# Redesigning a minibinder against a DUF192 protein

The site on this DUF192 domain-containing protein from Candidatus Terrybacteria posed a mixed chemical problem. A strand edge offered backbone hydrogen bonds, while nonpolar side chains lay among charged ones that are costly to bury without a partner.

Target sequence: MFRSSLDWKGGMLFVFRRERSIPIWMFGMRIPLDILWIDAEKRVVHIERNVSPCKDVFCPTLISPKRAQYVLEVNAGVAEEAGISEGAVMVLREGREF

Starting binder, 84 residues: QYFEDLEEVIQFFADNPNEKVAPFIVKAEPGETLDEYRERVARIVREIFERIPGSEVRILEFKDENGNVVFLIFIMADAKDINQ

In silico complex, binder last:
Amino acid sequence: MFRSSLDWKGGMLFVFRRERSIPIWMFGMRIPLDILWIDAEKRVVHIERNVSPCKDVFCPTLISPKRAQYVLEVNAGVAEEAGISEGAVMVLREGREF
Amino acid sequence: QYFEDLEEVIQFFADNPNEKVAPFIVKAEPGETLDEYRERVARIVREIFERIPGSEVRILEFKDENGNVVFLIFIMADAKDINQ
Repeated sequence: MFRSSLDWKGGMLFVFRRERSIPIWMFGMRIPLDILWIDAEKRVVHIERNVSPCKDVFCPTLISPKRAQYVLEVNAGVAEEAGISEGAVMVLREGREF
Repeated sequence: QYFEDLEEVIQFFADNPNEKVAPFIVKAEPGETLDEYRERVARIVREIFERIPGSEVRILEFKDENGNVVFLIFIMADAKDINQ
């Protein structure tokens, strides 16, 4: 998978130059994750919850049915705990400006 | 793992020098207005900067169609910044 990514992890936000189909290969995940696909209007369009770590040779690839410009990876359970569902609108803010 | 307690975040970075990011969830409290909630998030962010000098903070605000809001806070720091 080819993407531009942001500079932080543990709750990683991947940012793409334009809206596109974004497959996520499950290989190399250390912990279970929730994965959110987010479109150009910052709306959550697809969620895969509680995606298990995969270290096998035949790790699957997750495919969103909708195009996206951002992918957010957070610890499994975070989307449910935070009440985030499809249709939610994301705003990214810098801590120093908040 | 995500955190809801800043003391746990500080300990996490101290114990895991190769980790650079800690996710932190702030949920609205019962009866809290949106303005009160945003002010509390701002105070938490200020405390992060005070306790972890040199850290960076990214905030993701999610708003559903009913107007309910949640903040996910990502604290980015080095272990050396904890012992300063």

Every structure and binding outcome here was computed rather than measured.

Initially, binder strand 2 paired with the target backbone from V89 to G95, helix 2 covered target G95, R96 and F98, and strands 1 and 3 reached target W8 and the helix around target E81. Each trial modified the best design so far, called the reference. Below, residues belong to the binder unless marked as the target's.

## Trial 1: R58P/I59R/F71W

Benchmarked against the reference, R58P/I59R/F71W ranked far lower for predicted binding. R58 had formed a salt bridge with target E94, while I59 and F71 lay against target F98. The variant could not be placed reliably. Proline may have distorted the pairing strand, but no change was isolated.

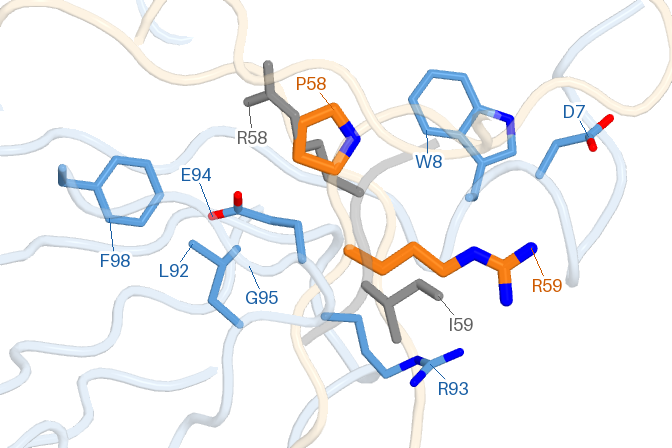
I59R and R58P near target W8, R93, E94 and F98, with old side chains gray, new ones orange and target residues blue. Each close-up shows one of several predicted models, with close polar atoms joined by dashes; the discussion ignores those that don't recur across predictions.

## Trial 2: A42N/F49L/R58F

With A42N/F49L/R58F, the binder was predicted to bind less readily. In helix 2, N42 lost alanine's contact with target F98, and L49 no longer reached target G95 and R96. F58 exchanged target W8 and E94 for L6 and L13. Looser helix packing plausibly contributed.

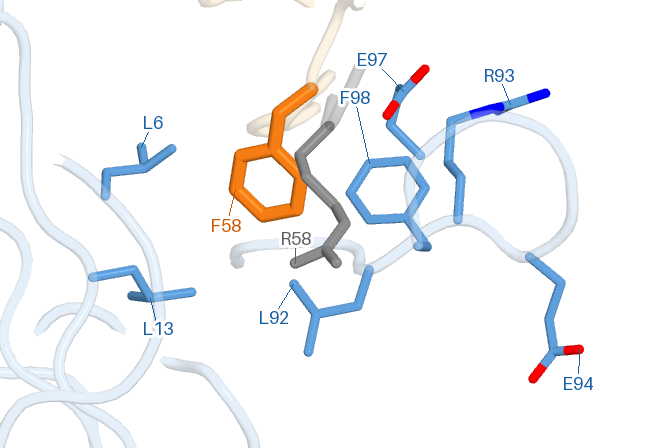
R58F among target L6, L13 and E94.

## Trial 3: I59Q/F62M/D64W

The I59Q/F62M/D64W variant showed greatly reduced binding in the predictions. On strand 2, F62 had nestled among target V44, L72, I84 and M90, whereas D64 only grazed target A88. No dependable arrangement emerged, so poorer nonpolar packing at 59 and 62 remained a conjecture.

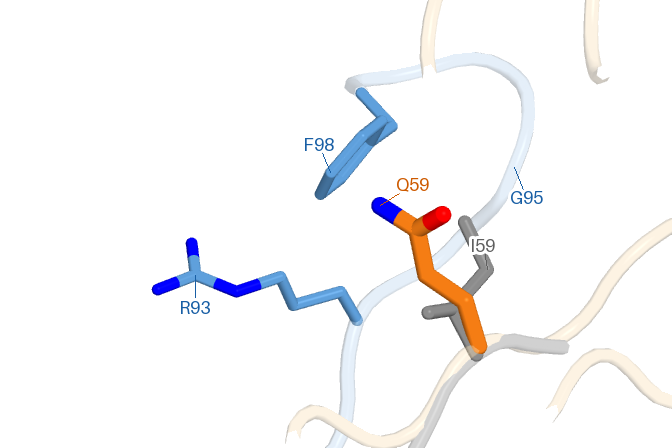
I59Q, overlaid on the earlier design's pose, beside target R93, G95 and F98.

## Trial 4: R58G/F62I/F71W

Given R58G/F62I/F71W, the binder was expected to bind far worse. Its position on the target became uncertain. Glycine could have loosened strand 2, and isoleucine could have underfilled the space around F62, but their effects could not be separated from that of W71.

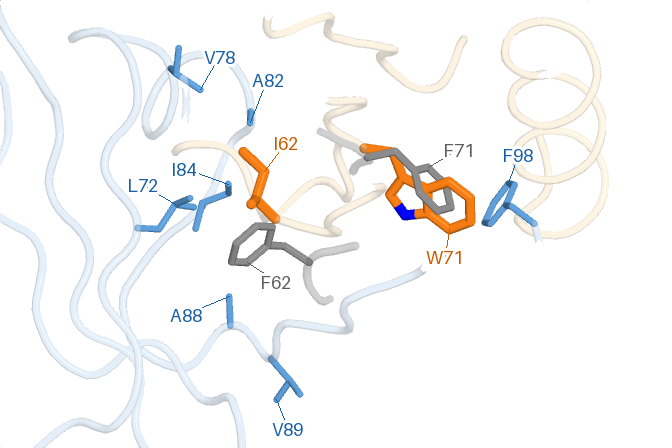
F62I and F71W with target L72, I84 and F98.

## Trial 5: V21A

Calculations indicated that V21A was roughly neutral toward complex formation, and it was not kept. V21, on strand 1, had touched target W8 and K9, while alanine merely brushed target G10. Those valine contacts apparently contributed little.

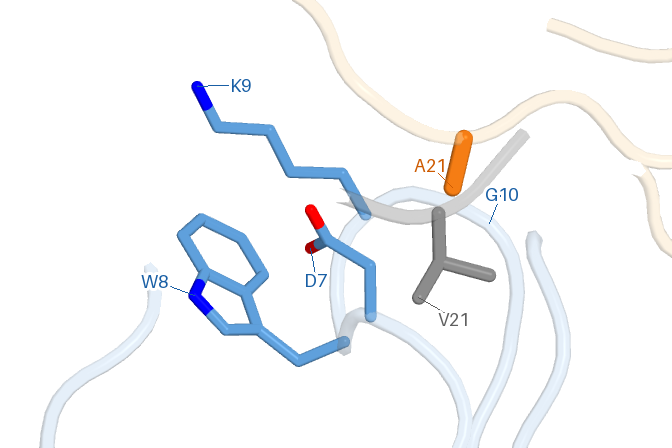
V21A beside target W8, K9 and G10.

## Trial 6: Q1F/I25V/V70I

All told, Q1F/I25V/V70I was predicted to bind more weakly. F1 added a backbone hydrogen bond to target A76, and I70 reached target G83. However, the shorter V25 nearly lost target E81, and V21 and M76 left target W8. The gains may not have offset these losses.

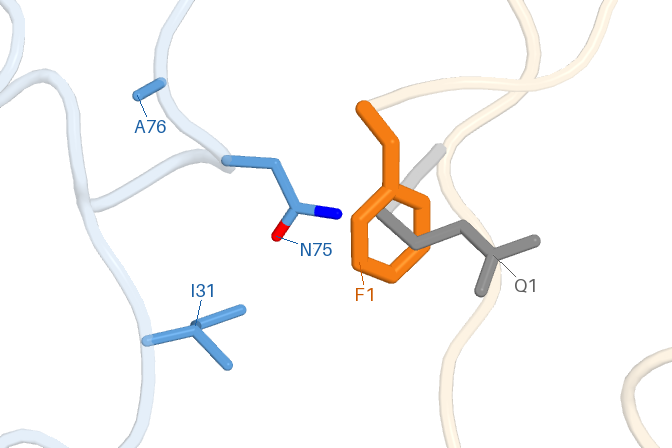
Q1F near target N75 and A76.

## Trial 7: P23L

Compared with the reference, P23L ranked higher for predicted binding and was carried forward. On strand 1, proline had rested against target G10, whereas leucine reached V78 in the target helix. This nonpolar match, perhaps with a backbone better suited to a strand, apparently outweighed some lost packing by I59 and L72.

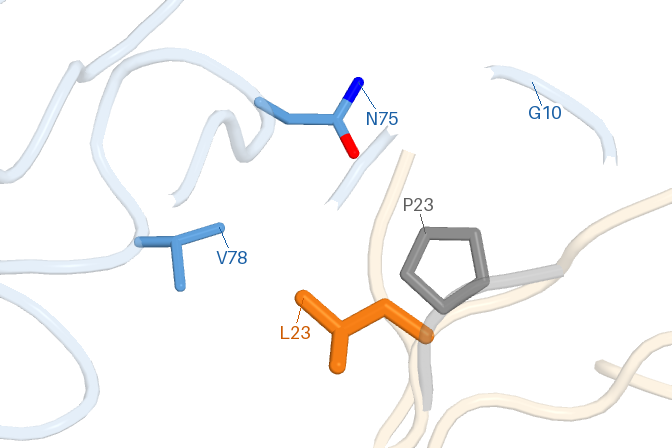
P23L with target G10, N75 and V78.

## Trial 8: Y2F

Carrying Y2F, the binder was predicted to bind about as before, so the reference stood. Either ring in this terminal loop lay against target V78 and E81, suggesting that the hydroxyl was dispensable.

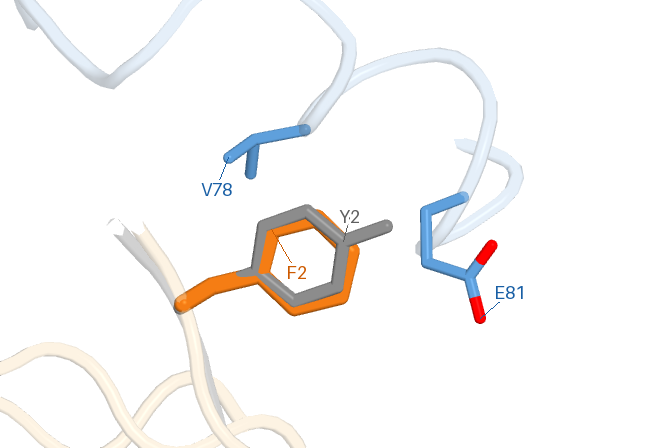
Y2F beside target V78 and E81.

## Trial 9: F71R

The F71R variant showed sharply reduced computed binding. F71, on strand 3, had packed against target F98, which arginine scarcely reached. Q1 also lost its hydrogen bond to target N75, and F74 left target V74. This single change suggested that a flexible, charged side chain was a poor substitute for aromatic packing.

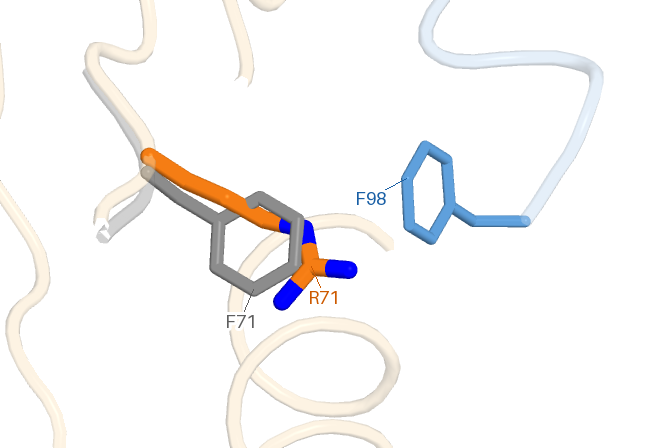
F71R beside target F98.

## Trial 10: K27Y/R58V/F62Y

Once given K27Y/R58V/F62Y, the binder was expected to bind much worse. Salt bridges to target E81 and E94 disappeared. Y62 hydrogen-bonded to the backbone of target A82 but left target V44 and L72. The binder shifted, breaking the backbone pairing of K63 with target V89. The nonpolar pocket may have resisted burying a hydroxyl.

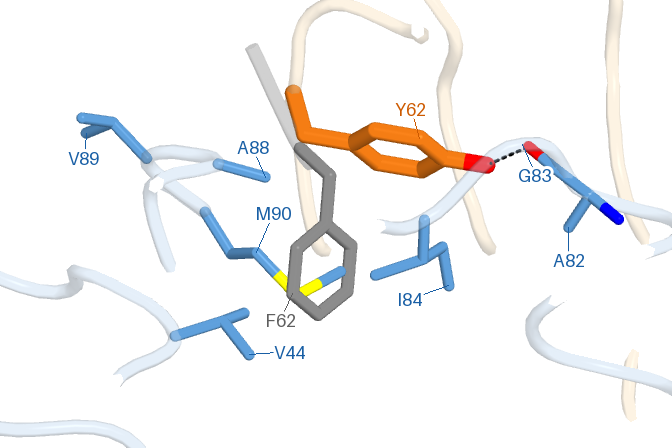
F62Y among target V44, A82, I84 and M90.

## Trial 11: Y2F/F49Y/R58D

Calculations indicated that Y2F/F49Y/R58D favored complex formation, and it became the reference. Y49 preserved the ring's packing and added a hydrogen bond to the backbone of target R96. D58 gave up target W8 and the salt bridge to target E94, so that bridge appeared dispensable. Since Y2F alone had been neutral, the new hydrogen bond was a plausible cause, though F49Y was never separated from R58D.

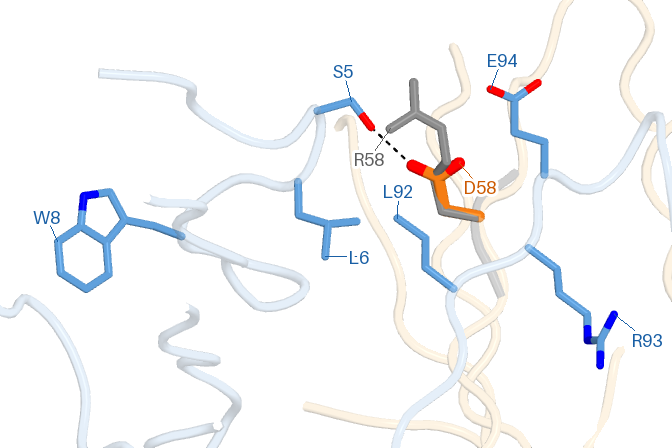
R58D near target W8, L92, R93 and E94.

## Trial 12: E4L/V21H/E65P

Overall, E4L/V21H/E65P was predicted to bind more strongly, and all three changes were kept. L4 replaced a like-charge encounter with target E81 by packing against it. H21 reached target K9, and P65 brought a previously detached loop position against target G87. F2 and I25 also gained contacts around the target helix. Reduced repulsion and broader packing may both have helped.

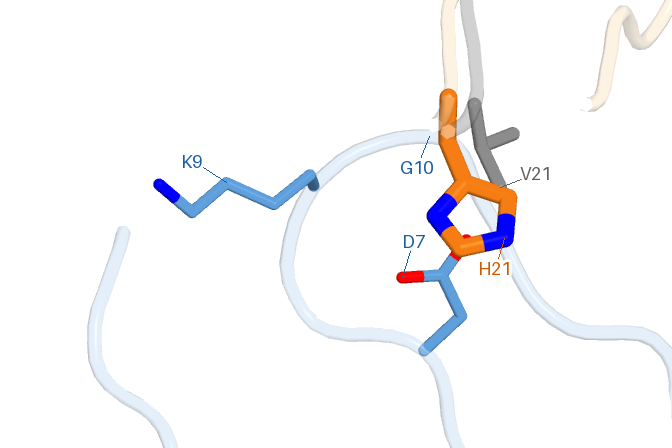
V21H beside target D7, K9 and G10.

## Trial 13: H21N/I59S/E61P

Set against the reference, H21N/I59S/E61P ranked lower for predicted binding. S59 lost both the backbone bond to target R93 and the packing against target F98, from which V41 and A42 also withdrew. N21 only skimmed target K9, while P61 retained a backbone bond to target V91. Disruption around position 59 seemed the likeliest cause.

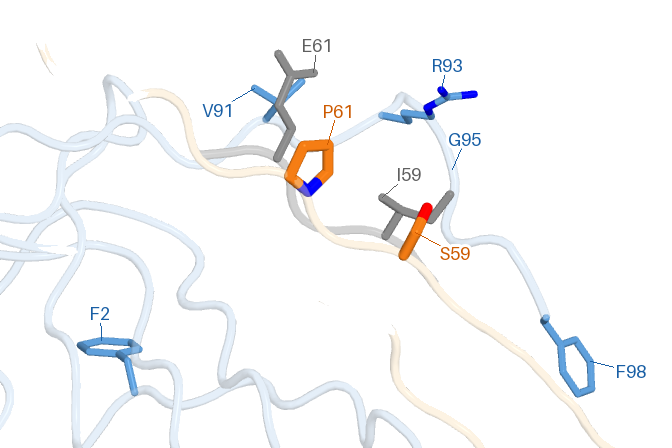
E61P and I59S with target V91, R93 and F98.

## Trial 14: V57E/I59R/F62Y

With V57E/I59R/F62Y, the binder was predicted to bind far less readily. V57 and I59 had paired with target G95 and R93, and F62 had occupied the pocket. No trustworthy model of the new contacts emerged, but added charge and polarity probably suited this nonpolar strand poorly.

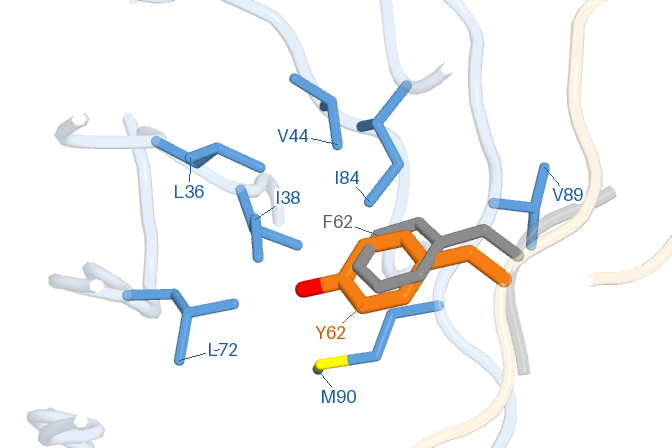
F62Y with target V44, L72, I84 and M90.

## Trial 15: L23V/E61Y/P65T

The L23V/E61Y/P65T variant showed much weaker modelled binding. V23 fell short of target V74 and V78, which leucine had reached, and T65 nearly lost target G87. Y61 kept the backbone bond to target V91 and added packing there. The result was consistent with a need for reach at 23, without isolating it.

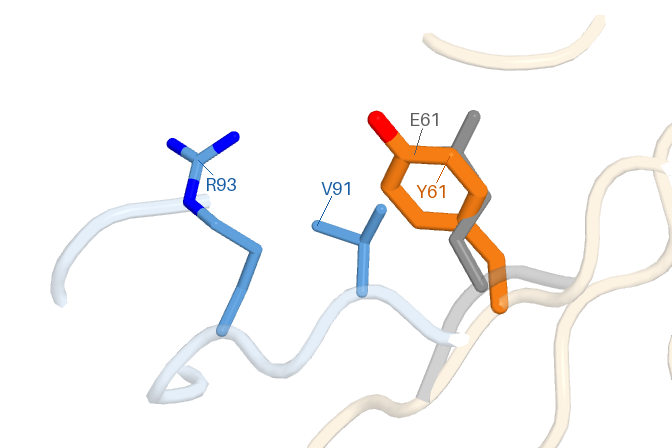
E61Y beside target V91 and R93.

## Trial 16: Q1K/L23K/M76Q

Given Q1K/L23K/M76Q, the binder was expected to bind far worse. K1 lost the hydrogen bond to target N75, and K23 abandoned target V74 and V78 for target M12, perhaps because its charge suited the valines poorly. Position 76 had no stable target contact before or after, so contacts could not explain any effect there.

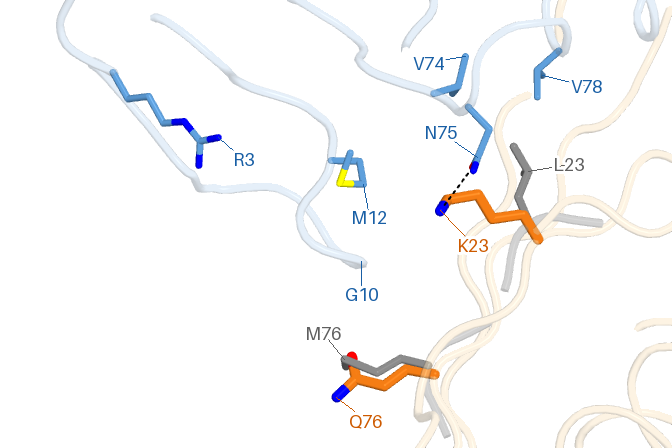
L23K and M76Q with target M12, V74 and V78.

## The resulting design

The best design came from trial 12 and carried Y2F/E4L/V21H/P23L/F49Y/R58D/E65P. Its predicted binding ranked far above that of the start, and its interface was modelled with confidence.

Final sequence: QFFLDLEEVIQFFADNPNEKHALFIVKAEPGETLDEYRERVARIVREIYERIPGSEVDILEFKDPNGNVVFLIFIMADAKDINQ

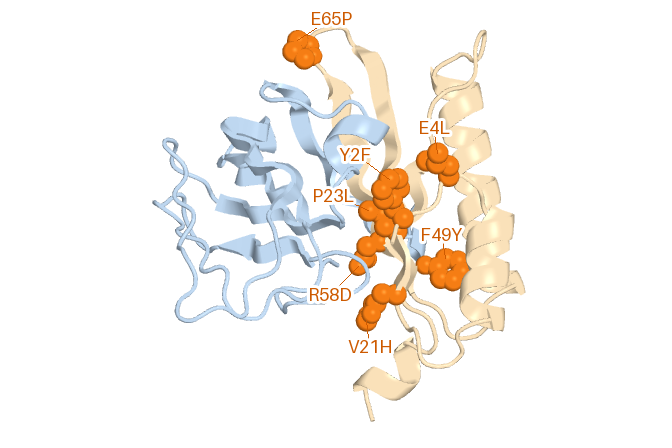
The final complex, with the target pale blue, the binder pale orange and side chains changed from the start as orange spheres.

## What this target wants

The predictions favored a binder whose residues 57, 59, 61 and 63 paired with the backbone of target G95, R93, V91 and V89. Nonpolar side chains surrounded this pairing: F62 in the pocket of target V44, L72, I84 and M90, L60 beside it, and I59, F71, V41 and A42 around target F98. Single changes gave the clearest support for phenylalanine at 71 and for leucine at 23, facing target V78.

At the margins, the predictions favored tyrosine at 49 within hydrogen-bonding reach of target R96, leucine at 4 beside target E81, aspartate at 58, histidine at 21 and proline at 65, although these were only tested in groups.

They disfavored arginine at 71 and every combination that made 59 polar, replaced F62, or put a shorter or charged side chain in place of L23. Added contacts elsewhere did not rescue the predicted binding of variants that gave up this nonpolar packing.